The surface this antibody must cover sets several demands at once. One stretch is helical and rich in arginine, so it calls for negative charge, hydrogen-bonding groups or flat aromatic rings. Beside it runs a loop built largely of glycine and alanine, which offers few side chains to grip but plenty of exposed backbone. Scattered nonpolar residues and a lone loop aspartate complete the site. A binder therefore needs acids in one place, small close-fitting residues in another, and a basic group only where it meets the aspartate or the open backbone.

The target is a DUF982 domain-containing protein from Mesorhizobium, and the binder is an antibody Fv with a heavy and a light chain. All of what follows is computed, not measured: a structure prediction model supplied the poses, and its interface score, not an assay, decided each outcome. Residues are counted sequentially along each chain, not by an antibody numbering scheme.

Target sequence: MTLVRPADGVSPGATRDGGAAMDEAWFSRPVPVANGISGEINNVLNANQAIDLLTKHWRGAGSQKHKTALRACRQAMNGGIAADLARDALIDAAREAHMLVE

Starting design, the first reference: VH: EVQLVESGGGLVQPGGSLRLSCAASGFSLSLYAIHWVRQAPGKGLEWVARINTNRGRTNYADSVKGRFTISADTSKNTAYLQMNSLRAEDTAVYYCARFQFDSSLTPSFYWGQGTLVTVSS VL: DIQMTQSPSSLSASVGDRVTITCRASQDIYDFLAWYQQKPGKAPKLLIYSADSLESGVPSRFSGSGSGTDFTLTISSLQPEDFATYYCQQNYSSPVTFGQGTKVEIK

The two are predicted to dock like this:
């Protein structure tokens, strides 16, 4: 399924939600992550999807890189940092957890 | 080294205008939001405005909406606070600040030293 | 907006006392909570970030705890240089908001 990325430039009062319209949290490139149980590859497209993965199905939850990735993704969603900084943190955590598809 | 340096404060009459600058070094404004926070003499800290340059988003405290405008010039790595229709209650030290992680994965928060704005007749 | 409520508004304590200051958020802010020390005429100085992480160069007598909505700053053995006003700050959502401050005075 292909998600439609909203245009740059954000209207005043835009809300954060879990839908495809998360303006501030889209990665410039997907992060391919293997599910720790099924082995299914999920292309993580934005910080909201990353938070879902980091909180629900993470191998080795609670490590420093896991905590950093979760914190960075949450800040990207609230507009505090660029989404690709959160993408970098997710990649580091996924590599540590042996979930990153190289 | 991350540094934030405010300038442009001074004495201004009620109804007047003033523009504050926040020169950033050690990081890019294109990657991090910048905030203005003020503190009236003897009072607590009050958030004023935020700009997120990579999405073009700005946010303002209700007390300043319609009078203050935050902006940034990423080529100069500088944020600005244009203050119009100034009132006595706008008298404060104005700080610019960054409240987010840096790329080193160690969260740290940075404040400038502040610039005083005095609004009086 | 997320309201931050600090208590107490002021306290007096002796050198060597254990001091606790609390901060409550009006909604879940996870661990996006910072503590600052501010002395008169100076910019706020970061003590604690991410609720419990000590900023570099801050004495180990300072510690933070809590998550979600309830947070505590502790000074394990108060020193004369700890006279100041302390602020909590949430940085989870816009607008960033601060507690009203706690003034710590030595008896």
């Amino acid at each position: 399924m292909t998600l439609v990325r909203p245009a740059d430039g954000v209207s005043p009062g835009a809300t954060r939600d879990g839908g495809a319209a998360m303006d501030e949290a889209w990665f410039s490139r997907p992060v391919p992550v293997a599910n720790g149980i099924s082995g299914e590859i999920n292309n993580v497209l934005n910080a909201n999807q990353a938070i879902d993965l980091l909180t629900k199905h993470w191998r080795g939850a609670g490590s420093q890189k896991h905590k950093t990735a979760l914190r960075a993704c949450r800040q990207a969603m609230n507009g505090g940092i660029a989404a690709d900084l959160a993408r970098d943190a997710l990649i580091d955590a996924a590599r540590e957890a042996h979930m990153l598809v190289e | 080294e991350v540094q934030l340096v405010e300038s442009g404060g001074g004495l201004v009459q009620p109804g007047g205008s003033l523009r504050l600058s926040c020169a950033a070094s050690g990081f890019s404004l294109s990657l991090y939001a910048i905030h203005w926070v003020r503190q009236a003499p003897g009072k607590g800290l009050e958030w004023v405005a935020r700009i997120n340059t990579n999405r073009g988003r700005t946010n303002y405290a209700d007390s300043v909406k319609g009078r203050f405008t935050i902006s940034a010039d990423t080529s100069k790595n500088t944020a600005y606070l244009q203050m119009n229709s100034l009132r006595a209650e706008d008298t404060a030290v104005y700080y610019c600040a960054r409240f987010q992680f840096d790329s080193s994965l160690t969260p740290s928060f940075y404040w400038g030293q502040g610039t005083l704005v005095t609004v009086s007749s | 907006d997320i309201q931050m409520t600090q208590s107490p508004s002021s306290l007096s304590a002796s050198v060597g006392d254990r001091v606790t200051i609390t901060c409550r958020a009006s909604q879940d802010i996870y661990d996006f909570l910072a503590w600052y020390q501010q002395k008169p005429g100076k910019a706020p100085k970061l003590l604690i970030y991410s609720a419990d992480s000590l900023e570099s160069g801050v004495p180990s007598r300072f510690s933070g705890s809590g998550s979600g909505t309830d947070f505590t700053l502790t000074i394990s053995s108060l020193q004369p240089e700890d006279f100041a006003t302390y602020y909590c700050q949430q940085n989870y959502s816009s607008p960033v908001t601060f507690g009203q401050g706690t003034k710590v005075e030595i008896k």

In the starting model, heavy R50 and N52 hydrogen-bond to the backbone of target N78 and G79, while heavy L31 and A33 pair backbone to backbone with A82 and G80. Light D31 forms a salt bridge with target R71, and light F32 lies against R71, R74 and Q75.

## Round 1: heavy 107 and light 91

The substitutions were P to Q at heavy position 107 and N to S at light position 91. Heavy P107 had no steady target contact; light N91 only grazed target Q75 and N78. The pair was predicted to bind much more weakly, and the reference stayed. The model could not place the variant dependably, and such slight starting contacts do not explain so large a drop.

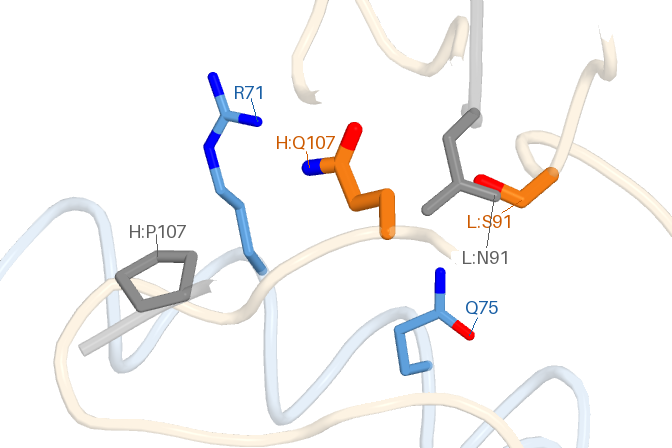
Light N91S beside target R71 and Q75, with the old side chain in gray, the new one in orange and the target in blue. Each close-up shows one of several predicted models, with close polar atoms joined by dashes; the text follows the consensus of the predictions, so the two can differ.

## Round 2: heavy 55 and light 31

Heavy position 55 went from R to D, and light position 31 from D to E. Heavy R55 had packed against target D23, and light D31 had bridged to target R71. Computed binding went down, so neither substitution was kept. No reliable pose came back. An aspartate facing D23 probably sets like charge against like, but the glutamate's share cannot be separated.

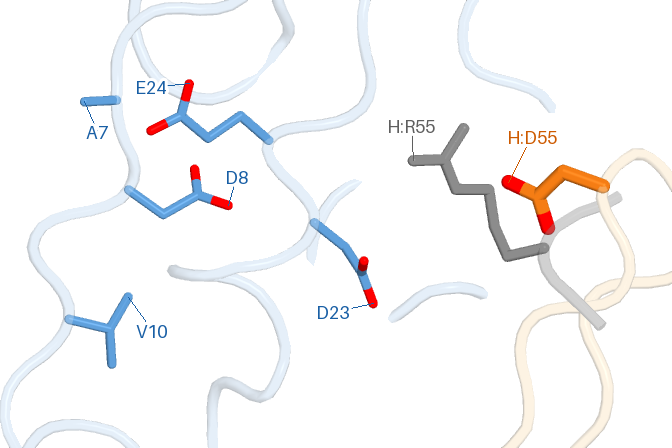
Heavy R55D near target D23 and E24, with A7, D8 and V10 also drawn.

## Round 3: heavy 99 and light 30

This round paired F to Y at heavy position 99 with Y to H at light position 30. Heavy F99 had lightly touched target Q75, and light Y30 had packed on target R74. Predicted affinity was lower, and the reference was retained. The new contacts are unresolved. Histidine offers R74 a smaller ring that may carry positive charge, a plausible but unproven cause.

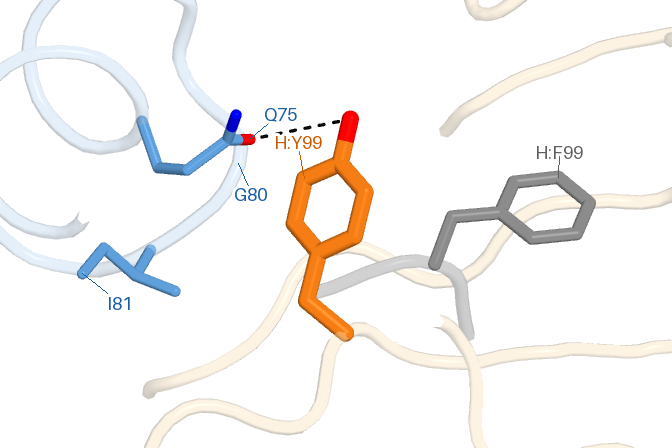
Heavy F99Y close to target Q75, G80 and I81.

## Round 4: heavy 50

A single substitution, R to Y at heavy position 50, replaced a side chain that had hydrogen-bonded to the backbone of target N78. It was predicted to be deleterious, and R50 remained. The variant's pose was uncertain. Tyrosine is shorter and uncharged, so it probably does not replace arginine's hydrogen bonding here.

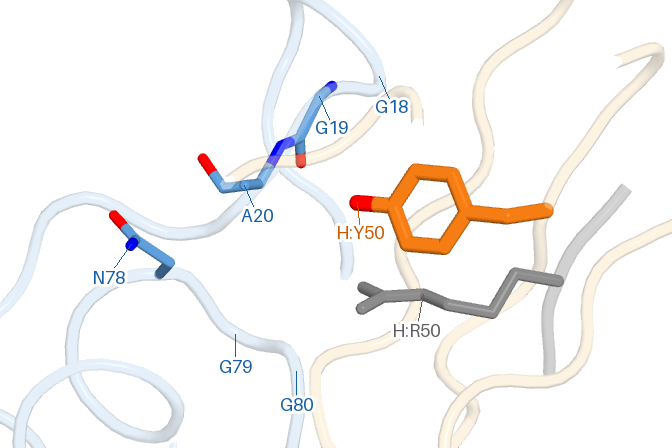
Heavy R50Y facing the target loop residues G18, G19 and A20 and the N78 to G80 stretch.

## Round 5: heavy 55

Heavy position 55 was changed from R to Y on its own, again removing the side chain that packed on target D23. The substitution was predicted to be neutral, and the reference kept its arginine. The tyrosine side chain hydrogen-bonded to the backbone of target A83, while the light S50 hydrogen bond to R71 disappeared. The gain and the loss may roughly cancel.

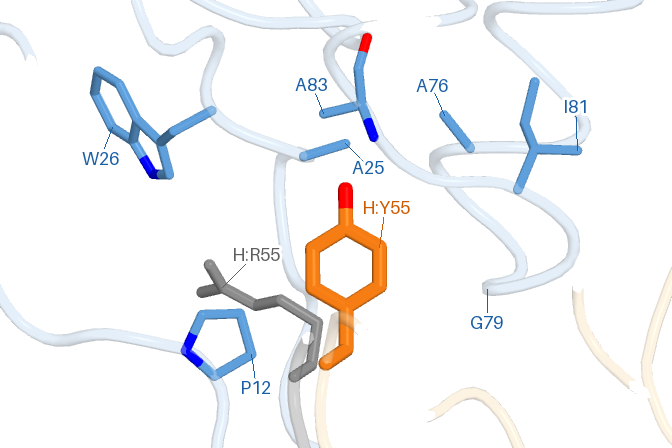
Heavy R55Y near target A83, with P12, A25, W26, A76, G79 and I81 also drawn.

## Round 6: heavy 31 and heavy 101

Tyrosine was introduced twice in the heavy chain: L to Y at position 31 and F to Y at position 101. L31 had paired through its backbone with that of target A82; F101 had packed on target R71 and used its backbone to hydrogen-bond with Q75. The double variant was predicted to bind more weakly and was dropped. No firm contacts were modelled for it. The added size and polarity may suit one or both places poorly, but the pair does not show which.

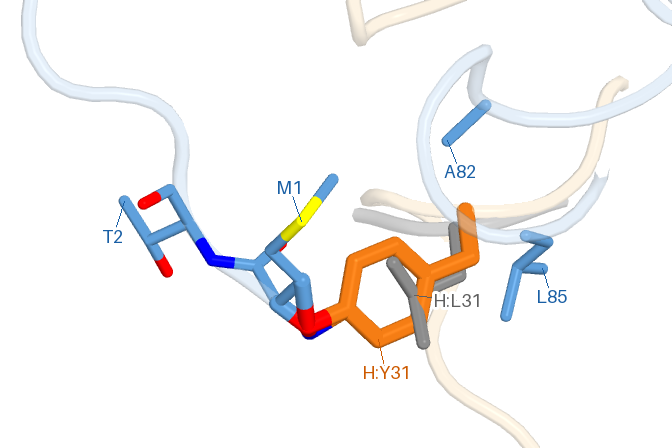
Heavy L31Y near target A82 and L85, with M1 and T2 alongside.

## Round 7: heavy 33 and heavy 101

Here A became M at heavy position 33, and F became D at heavy position 101. A33 had sat against target G80, joined to it backbone to backbone, and F101 had packed on R71. Computed binding fell sharply, leaving the reference as it was. The variant had no trustworthy pose of its own. Methionine is much bulkier than alanine and may crowd the close contact with G80, though losing the phenylalanine could matter as much.

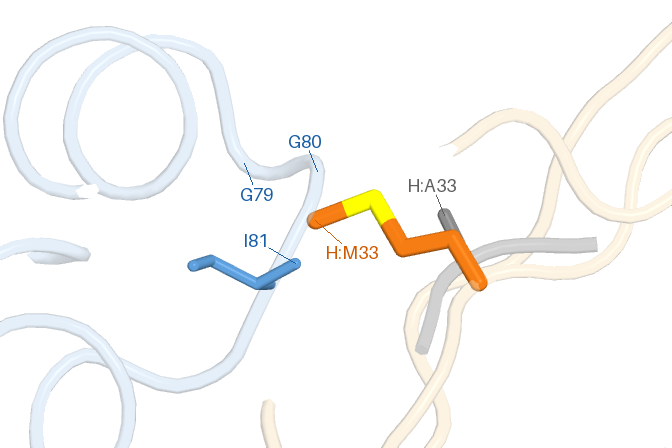
Heavy A33M laid onto the earlier design's pose, against target G79, G80 and I81.

## Round 8: heavy 100 and light 32

The substitutions were Q to R at heavy position 100 and F to L at light position 32. Heavy Q100 had packed on target Q75, G80 and I81, and light F32 on R71, R74 and Q75. Predicted affinity was lower, and both original residues stayed. The resulting contacts could not be read with confidence. Leucine gives the arginines neither an aromatic face nor a charge, which may contribute; the heavy-chain arginine may too.

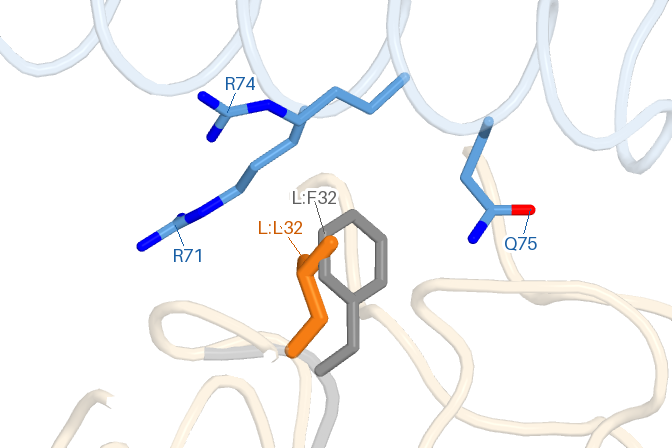
Light F32L beside target R71, R74 and Q75.

## Round 9: light 94

At light position 94, S was replaced by P. The serine had made no steady contact with the target. The variant was predicted to bind more tightly and became the new reference. The proline only brushed target N78, so direct contact explains little; its stiffness may help hold the loop, but that is a guess.

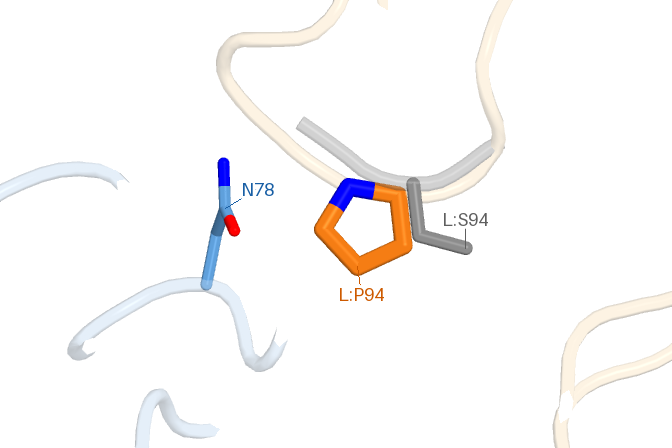
Light S94P approaching target N78.

## Round 10: light 50

With P94 in place, S was changed to R at light position 50. The serine lay near target R71, with only marginal contact in this reference. Computed binding dropped by a large margin, and S50 was restored. No pose was reliable, but a positive side chain beside R71 probably brings repulsion as well as bulk.

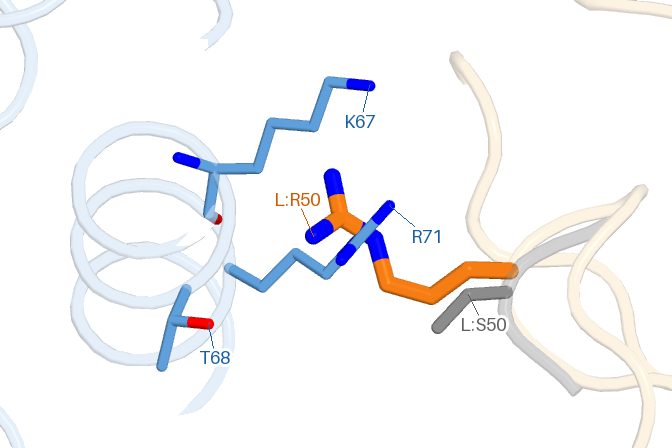
Light S50R laid onto the earlier design's pose, near target K67, T68 and R71.

## Round 11: light 95

Next came P to L at light position 95, where the proline had no steady target contact. The substitution was predicted to be beneficial, and L95 joined P94 in the reference. Leucine packed on target A20, and neighboring P94 now packed on M22. The likely benefit is added nonpolar contact with this part of the loop.

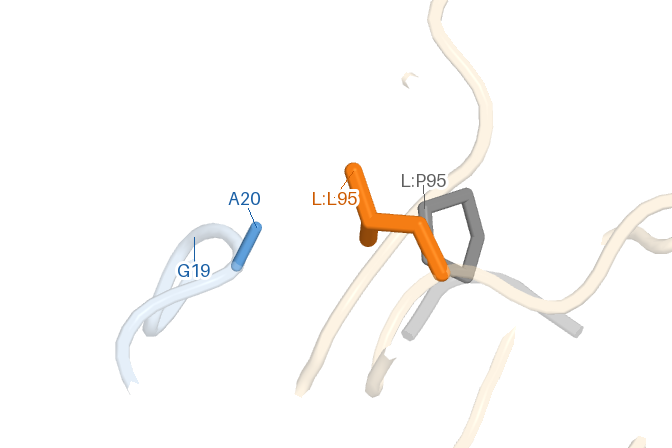
Light P95L against target G19 and A20.

## Round 12: heavy 100

Heavy position 100 was changed from Q to N, shortening a side chain that packed on target Q75, G80 and I81. Predicted affinity was essentially unchanged, and the glutamine stayed. Asparagine hydrogen-bonded to Q75 and still packed on I81. The two residues share the same polar amide, which may be why the exchange was tolerated.

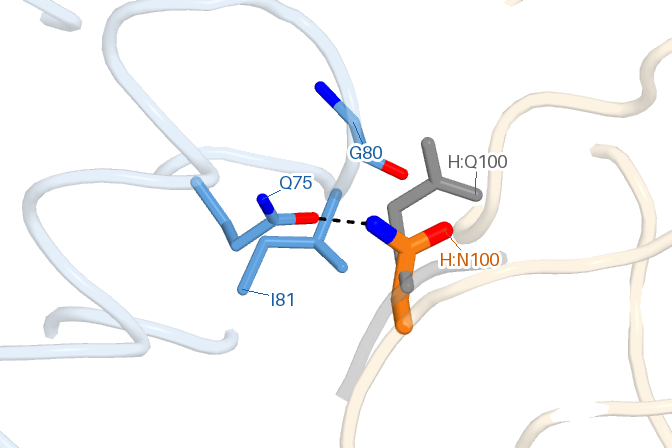
Heavy Q100N among target Q75, G80 and I81.

## Round 13: heavy 55

Heavy position 55 was tested with R to H. In this reference the arginine formed a salt bridge with target D23. The result was predicted to be neutral, so the arginine was kept. Histidine only skimmed D23, while heavy R57 gained a side-chain hydrogen bond to the backbone of A21. That new bond may offset the weaker charge pairing.

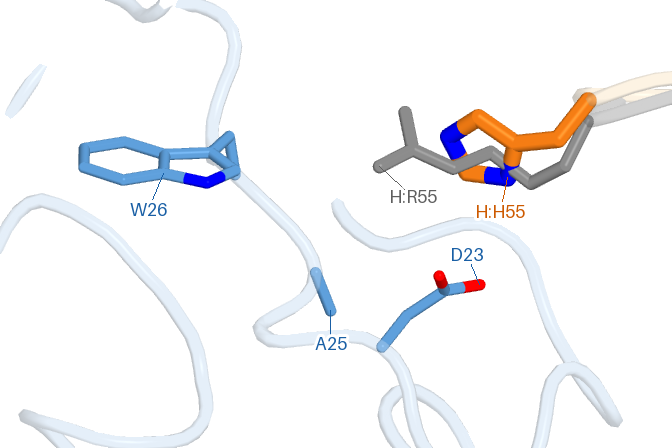
Heavy R55H near target D23, A25 and W26.

## Round 14: heavy 54 and light 92

The round combined N to Y at heavy position 54 with Y to L at light position 92. Heavy N54 had packed on target A82; light Y92 had packed on M22 and hydrogen-bonded to N78 through its backbone. The pair was predicted to bind far more weakly, and neither was carried forward. Tyrosine 54 hydrogen-bonded to the backbone of I81 and packed on I81 and A82, and L92 kept its backbone bond. Yet packing on M22 by light residues 92 and 94 was lost, as was heavy R50's on G79. Those losses may outweigh the gains, though the cause cannot be assigned to either substitution.

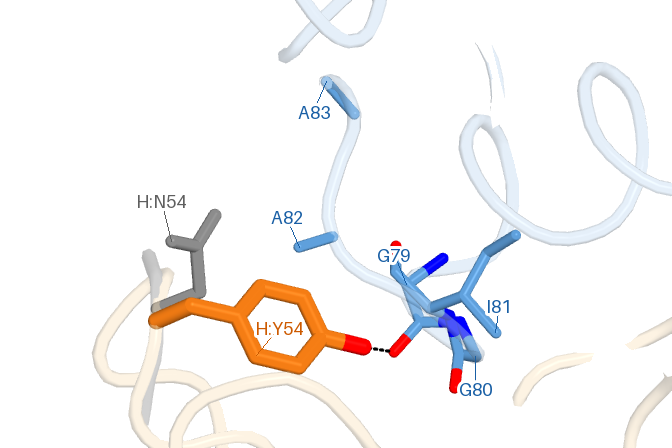
Heavy N54Y over target G79, G80, I81, A82 and A83.

## Round 15: heavy 100 and light 31

Q to N at heavy position 100 returned, now joined by D to H at light position 31. Heavy Q100 packed on target Q75, G80 and I81, while light D31 held its salt bridge with R71. Computed binding went down steeply, and the reference stood. The pose was not dependable. Because the asparagine alone had been neutral, the histidine, which gives up the negative charge facing R71, is the likelier cause.

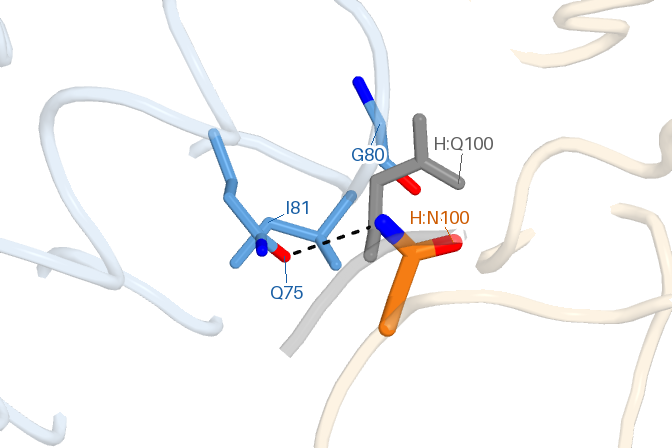
Heavy Q100N, from the paired variant, near target Q75, G80 and I81.

## Round 16: heavy 54 and heavy 105

Two heavy-chain substitutions came together: N to P at position 54 and L to N at position 105. N54 packed on target A82, and L105 barely met Q64. The pair was predicted to be beneficial, and both entered the reference. P54 still packed on A82, N105 had no steady contact, and light S50 regained its hydrogen bond to R71. That bond may help, but the contacts do not divide the credit.

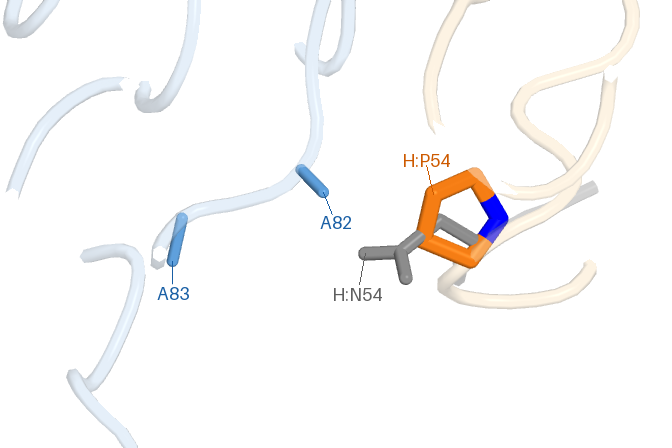
Heavy N54P against target A82 and A83.

## Round 17: heavy 52 and light 32

The substitutions were N to S at heavy position 52 and F to E at light position 32. Heavy N52 had packed on target G79 and hydrogen-bonded to its backbone; light F32 had packed on R71, R74 and Q75. Predicted affinity was higher, and both were kept. S52 still packed on G79, and E32 formed a salt bridge with R71. The pose also shifted: heavy T53 and R57 gained contacts with G79, I81 and A21, while heavy P54, heavy F101 and light Y30 lost some. Opposite charge at R71 is a likely contributor, not a proven sole cause.

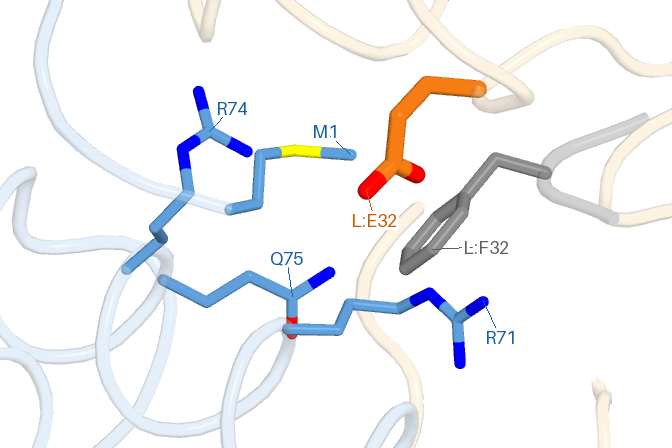
Light F32E beside target R71, R74 and Q75, with M1 also drawn.

This last reference is the best design overall, and it is predicted to bind far more tightly than the start. It carries S52, P54 and N105 in the heavy chain and E32, P94 and L95 in the light chain.

Final design: VH: EVQLVESGGGLVQPGGSLRLSCAASGFSLSLYAIHWVRQAPGKGLEWVARISTPRGRTNYADSVKGRFTISADTSKNTAYLQMNSLRAEDTAVYYCARFQFDSSNTPSFYWGQGTLVTVSS VL: DIQMTQSPSSLSASVGDRVTITCRASQDIYDELAWYQQKPGKAPKLLIYSADSLESGVPSRFSGSGSGTDFTLTISSLQPEDFATYYCQQNYSPLVTFGQGTKVEIK

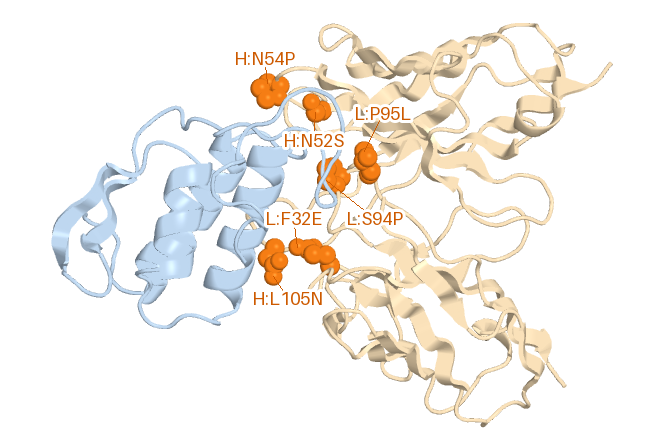
The whole final complex, with the target in pale blue, the binder in pale orange and the side chains that differ from the start as orange spheres.

## What this target wants from a binder

Around target R71, the predictions favor negative charge and small polar groups from the light chain. D31 is best left alone: both replacements came in losing pairs, and the histidine result points to its charge. At position 32, glutamate appeared in a winning pair and leucine in a losing one. S50 should stay small, since arginine there was strongly unfavorable by itself.

Along the glycine and alanine loop, the predictions favor a close fit. Heavy R50 earns its place by hydrogen-bonding to the N78 backbone, and tyrosine did not substitute for it. Small residues suit heavy 33 and 52, and proline suits 54, though all of that evidence comes from paired changes. Light P94 and L95 have firmer support, as each helped when tested alone.

Heavy 55 is forgiving: arginine, tyrosine and histidine scored alike, but aspartate near D23 is a poor prospect. Heavy 100 accepts glutamine or asparagine, while arginine there remains doubtful. Heavy F101 is safest kept, as both of its replacements sat in losing pairs. The clearest things to avoid are added positive charge beside R71 and loss of the acid that already faces it.